# Substitutions in a minibinder against 4-hydroxybenzoyl-CoA thioesterase

The target is 4-hydroxybenzoyl-CoA thioesterase from Intrasporangiaceae.

Target sequence: MSFSYPVAVKFSEIDLAGVVFNSHYLTWCEDAKMAFLESVGYGPYWFTDHGRLGLVRHAEIDWTASLKPLDHADIRVSVDRLGTSSFSLRHEIWRRGEEPLLAATCVITYVWFDTAAGAKSELDPSFRAALEQSVGEAAPA

Starting binder sequence: MNPSIEILKRMGELVEEAIEEGSPNAFYKIRQLFSLFFQLVDDEDSDLTDEEIEEAREYAREMFRKFKKYMEKEKKLQ

The two are predicted to dock like this:
Amino acid sequence: MSFSYPVAVKFSEIDLAGVVFNSHYLTWCEDAKMAFLESVGYGPYWFTDHGRLGLVRHAEIDWTASLKPLDHADIRVSVDRLGTSSFSLRHEIWRRGEEPLLAATCVITYVWFDTAAGAKSELDPSFRAALEQSVGEAAPA
Amino acid sequence: MNPSIEILKRMGELVEEAIEEGSPNAFYKIRQLFSLFFQLVDDEDSDLTDEEIEEAREYAREMFRKFKKYMEKEKKLQ
């Protein structure tokens, strides 16, 4: 099961071909990621209070259908991978309808960064545990 | 001044502008500033001196302090 974040395609997001311009998918994924992290206790205030940032290192996007003006979609967010100093989130963008259609899949990898040290750091244990629990499995203690 | 440091400082100006405007984009811009800083430090072919790297690091820290104050004010307004 994944966290779901709703979006509605705006006319301002449409390119000359009448479909959503590619870069807007990343903006939607970032918004969905923020909502997902907040839902597991790690909203923007946690990051500022603890001096942590998740910096985008890598992104992969696969487009399998178009989104048009006035389409509605759901972004299903799940944890793809947990590393020592990084994590990846999977975003499946599903166009709503009687038969939902997968429009795009985005996998984004973030590097954990300690702003005071000015350097990459290992994932905070509490953050790792929160992401592990969102996978639906009991995390080892 | 090293052009890489100039670019980093111009990114910092964008952070300050977003904070002044009360823009929700401030969070995204501070992450962009730190991404640039990390790339500068991580670049094996960098021509930055140790002094320039530390200057960049302290600049990034100062921008984060300003951003943190902004976020603290936003939290109180909720």
């Amino acid at each position: 099961m994944s966290f779901s974040y709703p979006v509605a395609v705006k006319f301002s997001e449409i390119d000359l071909a009448g479909v959503v311009f590619n870069s807007h998918y990343l903006t939607w994924c970032e918004d969905a990621k923020m909502a997902f992290l907040e839902s597991v206790g790690y909203g923007p205030y946690w990051f500022t209070d603890h001096g942590r940032l998740g910096l985008v290192r890598h992104a992969e996007i696969d487009w399998t259908a178009s989104l048009k003006p006035l389409d509605h979609a759901d972004i299903r967010v799940s944890v793809d991978r947990l590393g020592t100093s990084s994590f990846s989130l999977r975003h499946e963008i599903w166009r709503r309808g009687e038969e939902p259609l997968l429009a795009a899949t985005c996998v984004i990898t973030y590097v954990w960064f300690d702003t005071a040290a000015g350097a990459k750091s290992e994932l905070d244990p509490s953050f790792r545990a929160a992401l592990e629990q969102s996978v639906g499995e009991a995390a080892p203690a | 001044m090293n052009p890489s440091i100039e670019i980093l400082k111009r990114m910092g100006e964008l952070v300050e502008e977003a904070i002044e405007e009360g823009s929700p984009n401030a969070f995204y811009k501070i992450r962009q500033l730190f991404s640039l800083f990390f790339q500068l430090v991580d670049d094996e072919d960098s021509d930055l001196t140790d002094e320039e790297i530390e200057e960049a690091r302290e600049y990034a820290r100062e921008m984060f302090r300003k951003f943190k104050k902004y976020m603290e004010k936003e939290k109180k307004l909720q």

All structures and binding effects here are computed predictions, not experimental measurements.

1. What happens to predicted binding with Arg57Ser/Phe64Tyr is that it drops sharply. In the parent, for now the starting binder, both residues sit on helix 3. Binder Arg57 hydrogen bonds to the backbone of target Gly118, and Phe64 rests against target Thr48, Gly51, Leu53 and Thr115. Serine is probably too short to reach that backbone, and tyrosine may push a hydroxyl into a snug site. The new complex can't be modelled reliably, though, and either substitution could be responsible. The parent stays.

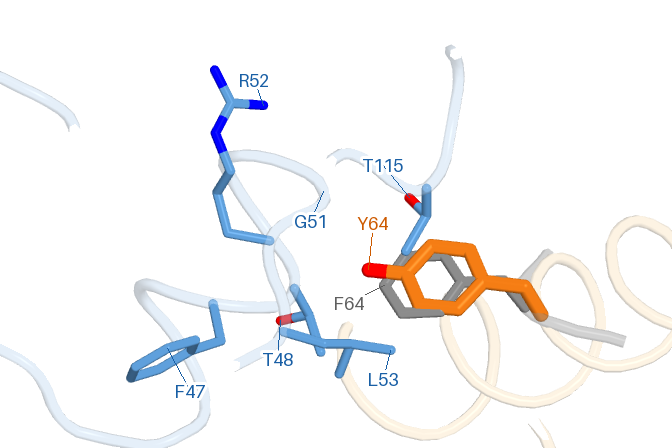
Phe64Tyr near target Thr48, Gly51, Leu53 and Thr115, with the old side chain gray, the new one orange and target residues blue. Dashes in these pictures mark polar contacts in a single prediction; some don't hold up in repeat predictions, and the text doesn't count them.

2. Honestly, the Phe34Ile mutant looks like a big step backward in predicted binding. Phe34, on helix 2, lies across target Leu53, Leu55, Phe113 and Thr115, and with isoleucine there is no trustworthy placement to compare. My guess is that a smaller, beta-branched side chain can't cover this largely nonpolar patch as a flat ring does. Phe34 is retained.

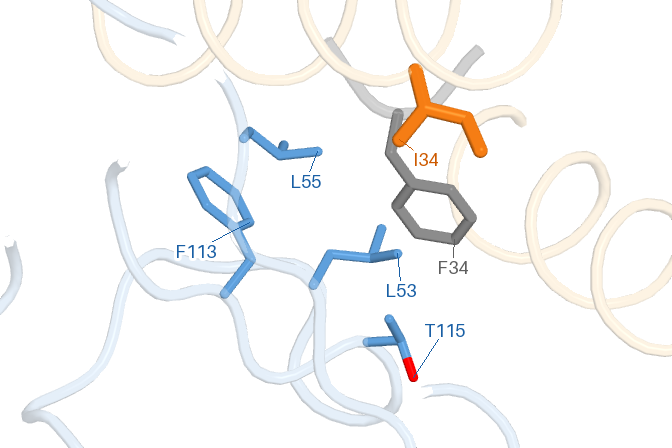
Phe34Ile beside target Leu53, Leu55, Phe113 and Thr115.

3. Engineered into the parent, Phe38Leu/Lys75Arg is predicted to tighten binding. On helix 2, Leu38 keeps the contacts with target Phe113 and Lys120 but gives up Leu55. On helix 3, Arg75 does what lysine did: it leans on target Tyr45, hydrogen bonds to it through its own backbone, and forms a salt bridge with target Asp49. Binder Asp42 also gains a salt bridge to target Lys120, which may explain the benefit, although neither substitution can be credited alone. This design becomes the parent.

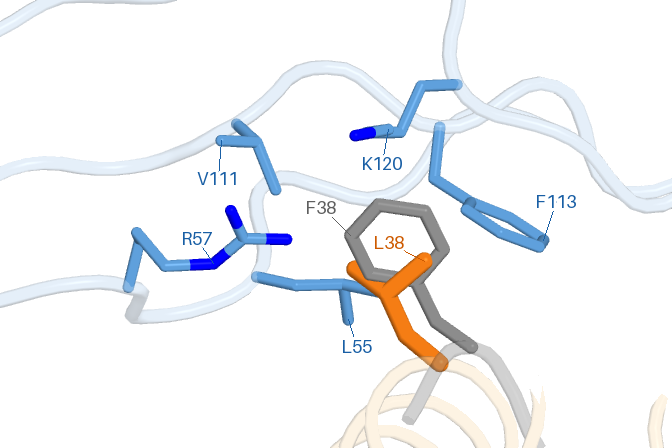
Phe38Leu with target Leu55, Arg57, Val111, Phe113 and Lys120.

4. The calculations indicate that Arg57Tyr/Arg75Asn strongly disfavors complex formation. These helix 3 arginines hold separate parts of the target, Arg57 at Gly118 and Arg75 at Tyr45 and Asp49. The mutant's placement is too uncertain to read contacts from, but neutral asparagine can't form a salt bridge, and tyrosine may be too rigid to reach the same backbone. Neither is carried forward.

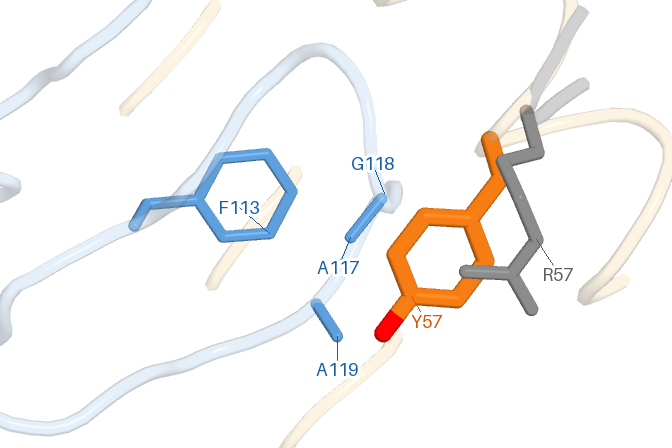
Arg57Tyr near target Phe113, Ala117, Gly118 and Ala119.

5. If you make Asn25Lys in this binder, predicted binding stays about where it was. Position 25 is on helix 2, but neither side chain makes a lasting contact with the target, so the added charge presumably has little to act on. The parent keeps Asn25.

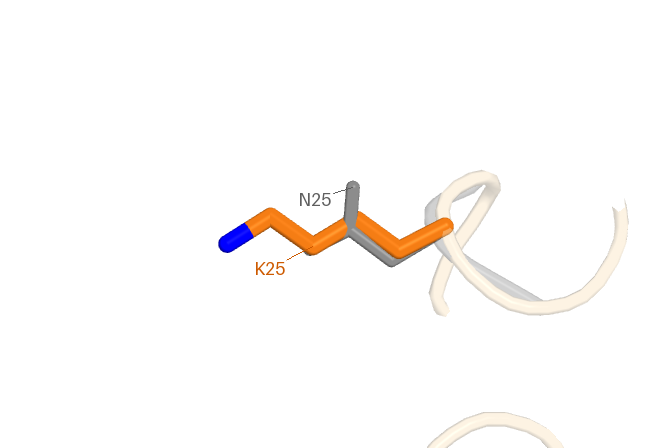
Asn25Lys, with no target residue close enough to be drawn.

6. With Asp42Glu, modelled binding goes up. In the parent, this helix 2 aspartate forms salt bridges with the target's Arg57 and Lys120, and glutamate keeps the same partners. The extra methylene plausibly lets the carboxylate meet them at a better distance or angle, and glutamate generally suits a helix better too. Glu42 joins the parent.

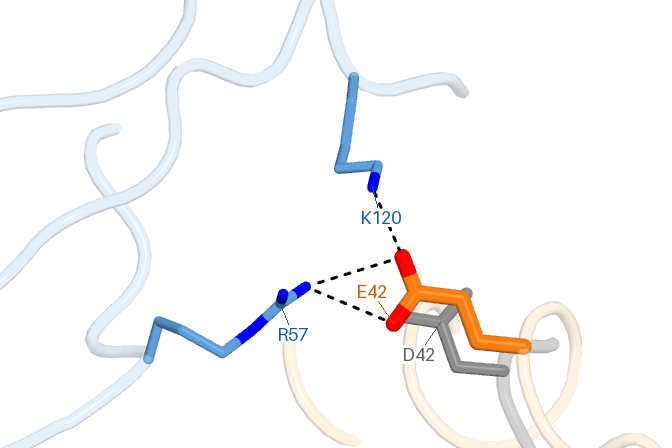
Asp42Glu alongside target Arg57 and Lys120.

7. The Phe37Leu mutant looks like a wash in the predictions. Either residue reaches from helix 2 to target Phe113, suggesting that this contact doesn't need an aromatic ring. Binder Phe27 picks up target Pro44 and binder Leu38 picks up target Leu55, without a net benefit. Phe37 stays.

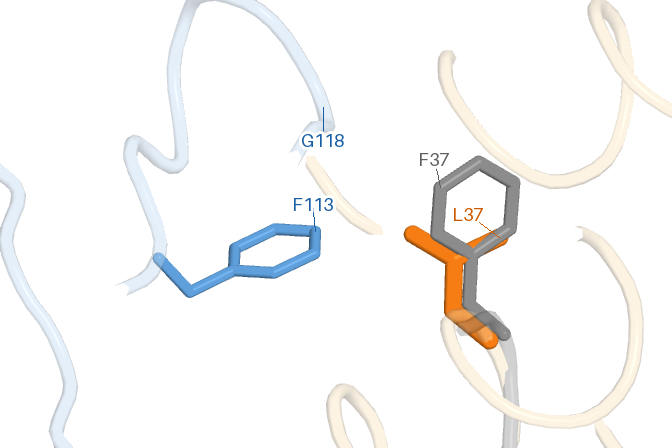
Phe37Leu next to target Phe113 and Gly118.

8. Built into the parent, Arg31Tyr/Met71Ala roughly preserves predicted binding. Arg31, on helix 2, has mixed surroundings: it touches target Leu55 and pairs with target Glu30, but sits near the positive target Lys33. Tyrosine trades all that for packing against target Met34, Leu53 and Gly54. On helix 3, Ala71 keeps methionine's contacts with target Tyr45 and Thr48 but misses Pro44. Packing also shifts around binder Phe27 and Phe64, and Arg75 loses its backbone hydrogen bond. Gains and losses may cancel, and the parent is unchanged.

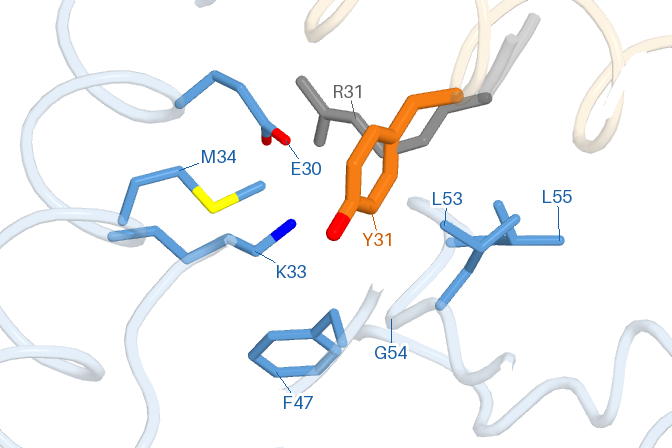
Arg31Tyr among target Glu30, Lys33, Met34, Leu53, Gly54 and Leu55.

9. By calculation, Arg31Ser/Phe37Tyr is about neutral toward complex formation. Ser31 only grazes target Leu53 and Leu55, shedding both the attraction to target Glu30 and the repulsion from Lys33, which may have largely offset each other. Tyr37 still meets target Phe113. Elsewhere, binder Phe27 gains contact with target Pro44 and Leu53, while binder Arg57 lets go of target Gly118. Neither substitution is kept.

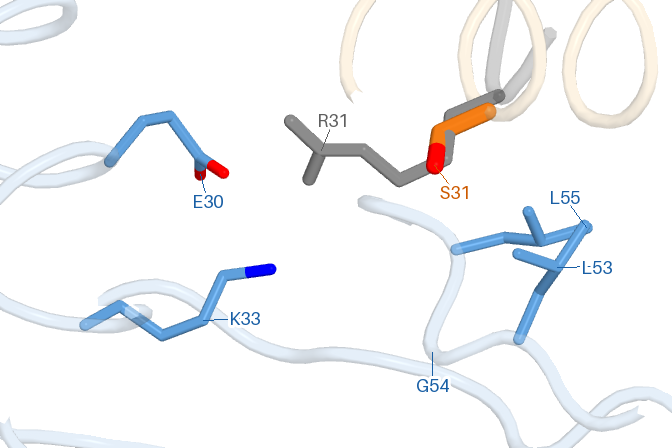
Arg31Ser near target Glu30, Lys33, Leu53, Gly54 and Leu55.

10. Make Phe34Leu, and expected binding goes down. Leucine still reaches target Leu53, Leu55 and Phe113 but loses Thr115. Binder Met71 also comes off target Pro44, and new contacts from binder Phe27 and Arg31 to target Leu53 don't compensate. Taken with isoleucine, this suggests that being hydrophobic isn't enough at position 34. The parent stands.

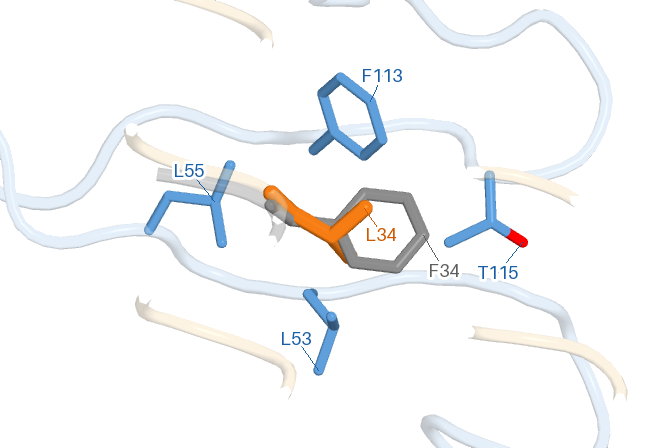
Phe34Leu against target Leu53, Leu55, Phe113 and Thr115.

11. What Lys68Phe/Glu74Thr does to predicted binding is lower it a great deal. Both positions are on helix 3. Phe68 rests on target Thr48 as lysine did, and Thr74, like glutamate, only brushes target Tyr45. The contacts don't explain the loss, and the pair is dropped.

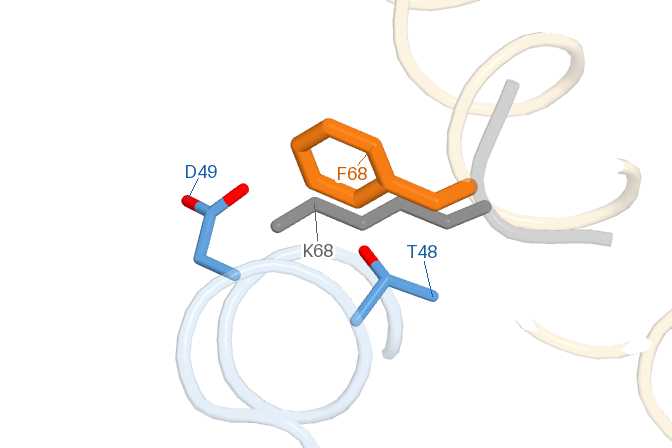
Lys68Phe beside target Thr48 and Asp49.

12. The binder's Arg57Glu mutant looks like a step backward in the model. Arginine lies against target Gly118 and hydrogen bonds to its backbone, whereas glutamate hardly reaches Ala117 and Gly118. Binder Arg61 also loses its hydrogen bond to the target Ala117 backbone. Since design 9 loses the Gly118 contact at no net cost, the trouble may be this wider loosening, or a negative charge facing backbone carbonyls. Arginine stays.

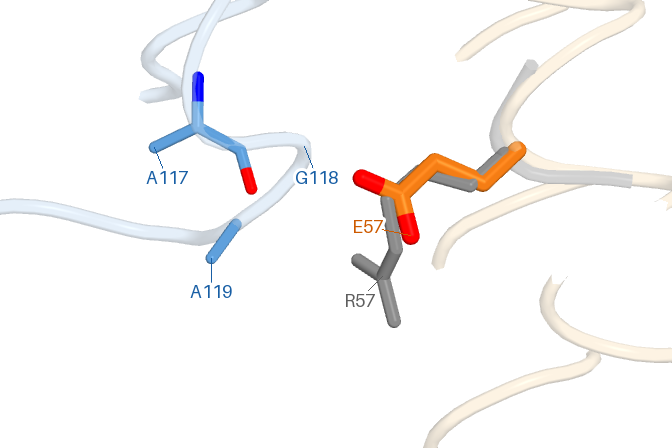
Arg57Glu by target Ala117, Gly118 and Ala119.

13. Introduced into the parent, Phe34Trp is predicted to loosen binding. Tryptophan keeps target Leu53, Leu55, Phe113 and Thr115 and adds Gly118, so touching more residues need not mean fitting better. With both smaller and larger replacements losing ground, I infer that the site prefers phenylalanine's size and shape. Phe34 remains.

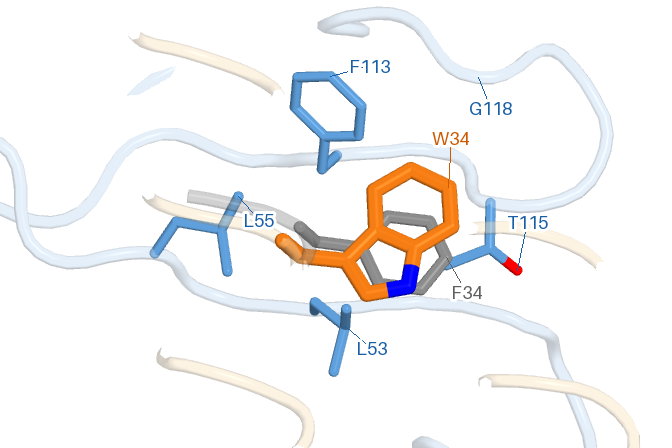
Phe34Trp with target Leu53, Leu55, Phe113, Thr115 and Gly118.

14. The calculations say that Arg75Asn alone heavily disfavors complex formation. Asparagine keeps both the packing and the backbone hydrogen bond with target Tyr45, but the salt bridge to target Asp49 disappears. Lysine and arginine both supply that bridge, so positive charge is probably what matters. This substitution could also account for design 4, leaving the effect of Arg57Tyr unknown. The parent keeps Arg75.

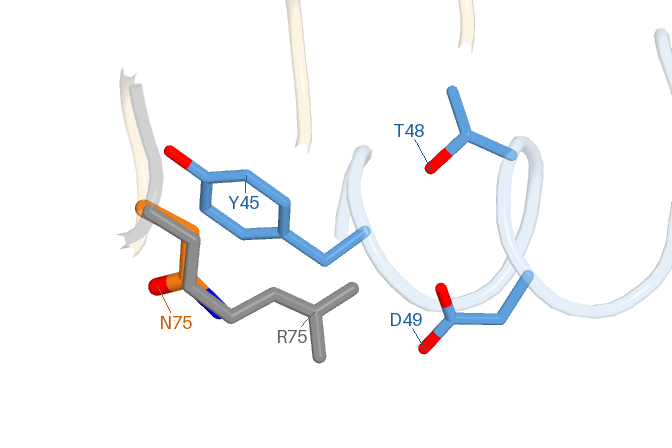
Arg75Asn near target Tyr45, Thr48 and Asp49.

15. If you make Arg31Glu, predicted binding goes up. The charge reversal swaps partners: Glu31 forms a salt bridge with target Lys33, has target Glu30 as its like-charged neighbor, and no longer rests on target Leu55. Binder Phe27 also gains target Pro44. The designs carrying tyrosine or serine here only break even, albeit with other substitutions, so pairing with Lys33 seems more useful than merely removing arginine. This design becomes the parent.

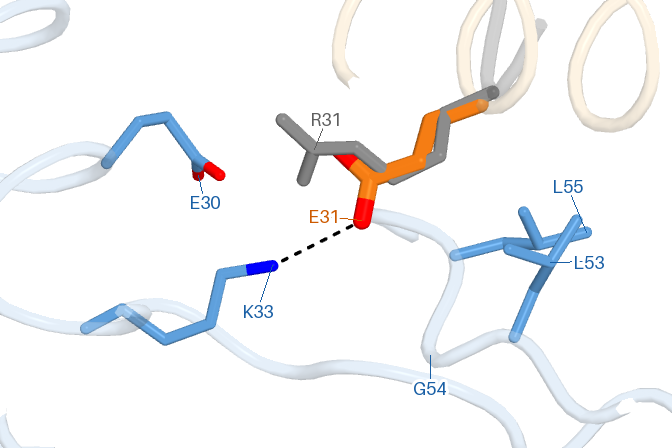
Arg31Glu alongside target Glu30, Lys33, Leu53, Gly54 and Leu55.

16. What happens with Phe27Ile/Leu38Gln is that computed binding goes down. Phe27, on helix 2, spans target Met34, Pro44, Phe47 and Leu53, while isoleucine reaches only Met34 and Pro44. Gln38 keeps leucine's contacts with target Phe113 and Lys120 but brings a polar amide to them. Either the lost packing or the added polarity could be the cause, and neither substitution is kept.

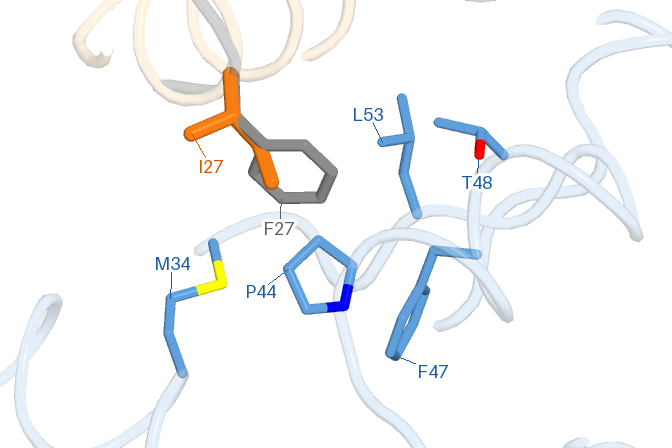
Phe27Ile among target Met34, Pro44, Phe47, Thr48 and Leu53.

The best overall is design 15, which carries Arg31Glu/Phe38Leu/Asp42Glu/Lys75Arg and is predicted to bind far better than the starting binder, with a confidently modelled interface.

Final binder sequence: MNPSIEILKRMGELVEEAIEEGSPNAFYKIEQLFSLFLQLVEDEDSDLTDEEIEEAREYAREMFRKFKKYMEKERKLQ

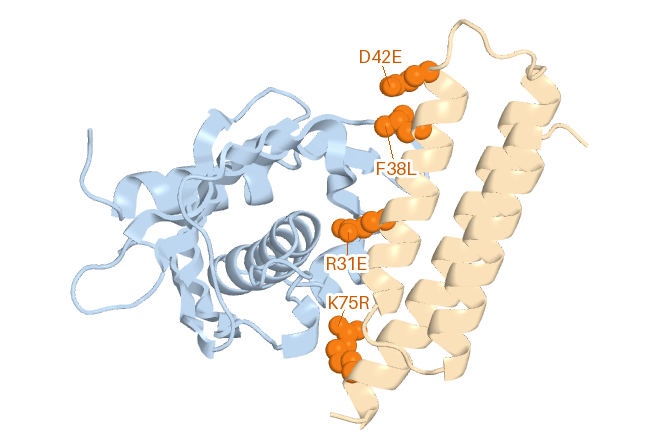
The whole final complex, with the target pale blue, the binder pale orange and side chains that differ from the start as orange spheres.

Against this target, the predictions favor a hydrophobic center flanked by matched charges. Binder position 34 does best with phenylalanine over target Leu53, Leu55, Phe113 and Thr115. Binder Phe27 and Phe64 extend that packing and look worth keeping, though each is only replaced as part of a pair. Position 37 accepts leucine as well as phenylalanine, and leucine serves at 38.

Around that center, the predictions favor glutamate at binder position 31 for target Lys33, glutamate at 42 for target Arg57 and Lys120, and a long positive side chain at 75 for target Asp49. Binder arginines 57 and 61 supply hydrogen bonds to the target backbone from Ala116 to Gly118. The changes they argue against are resizing Phe34, putting an acid at binder position 57, removing the charge at 75, and the combinations Arg57Ser/Phe64Tyr, Lys68Phe/Glu74Thr and Phe27Ile/Leu38Gln.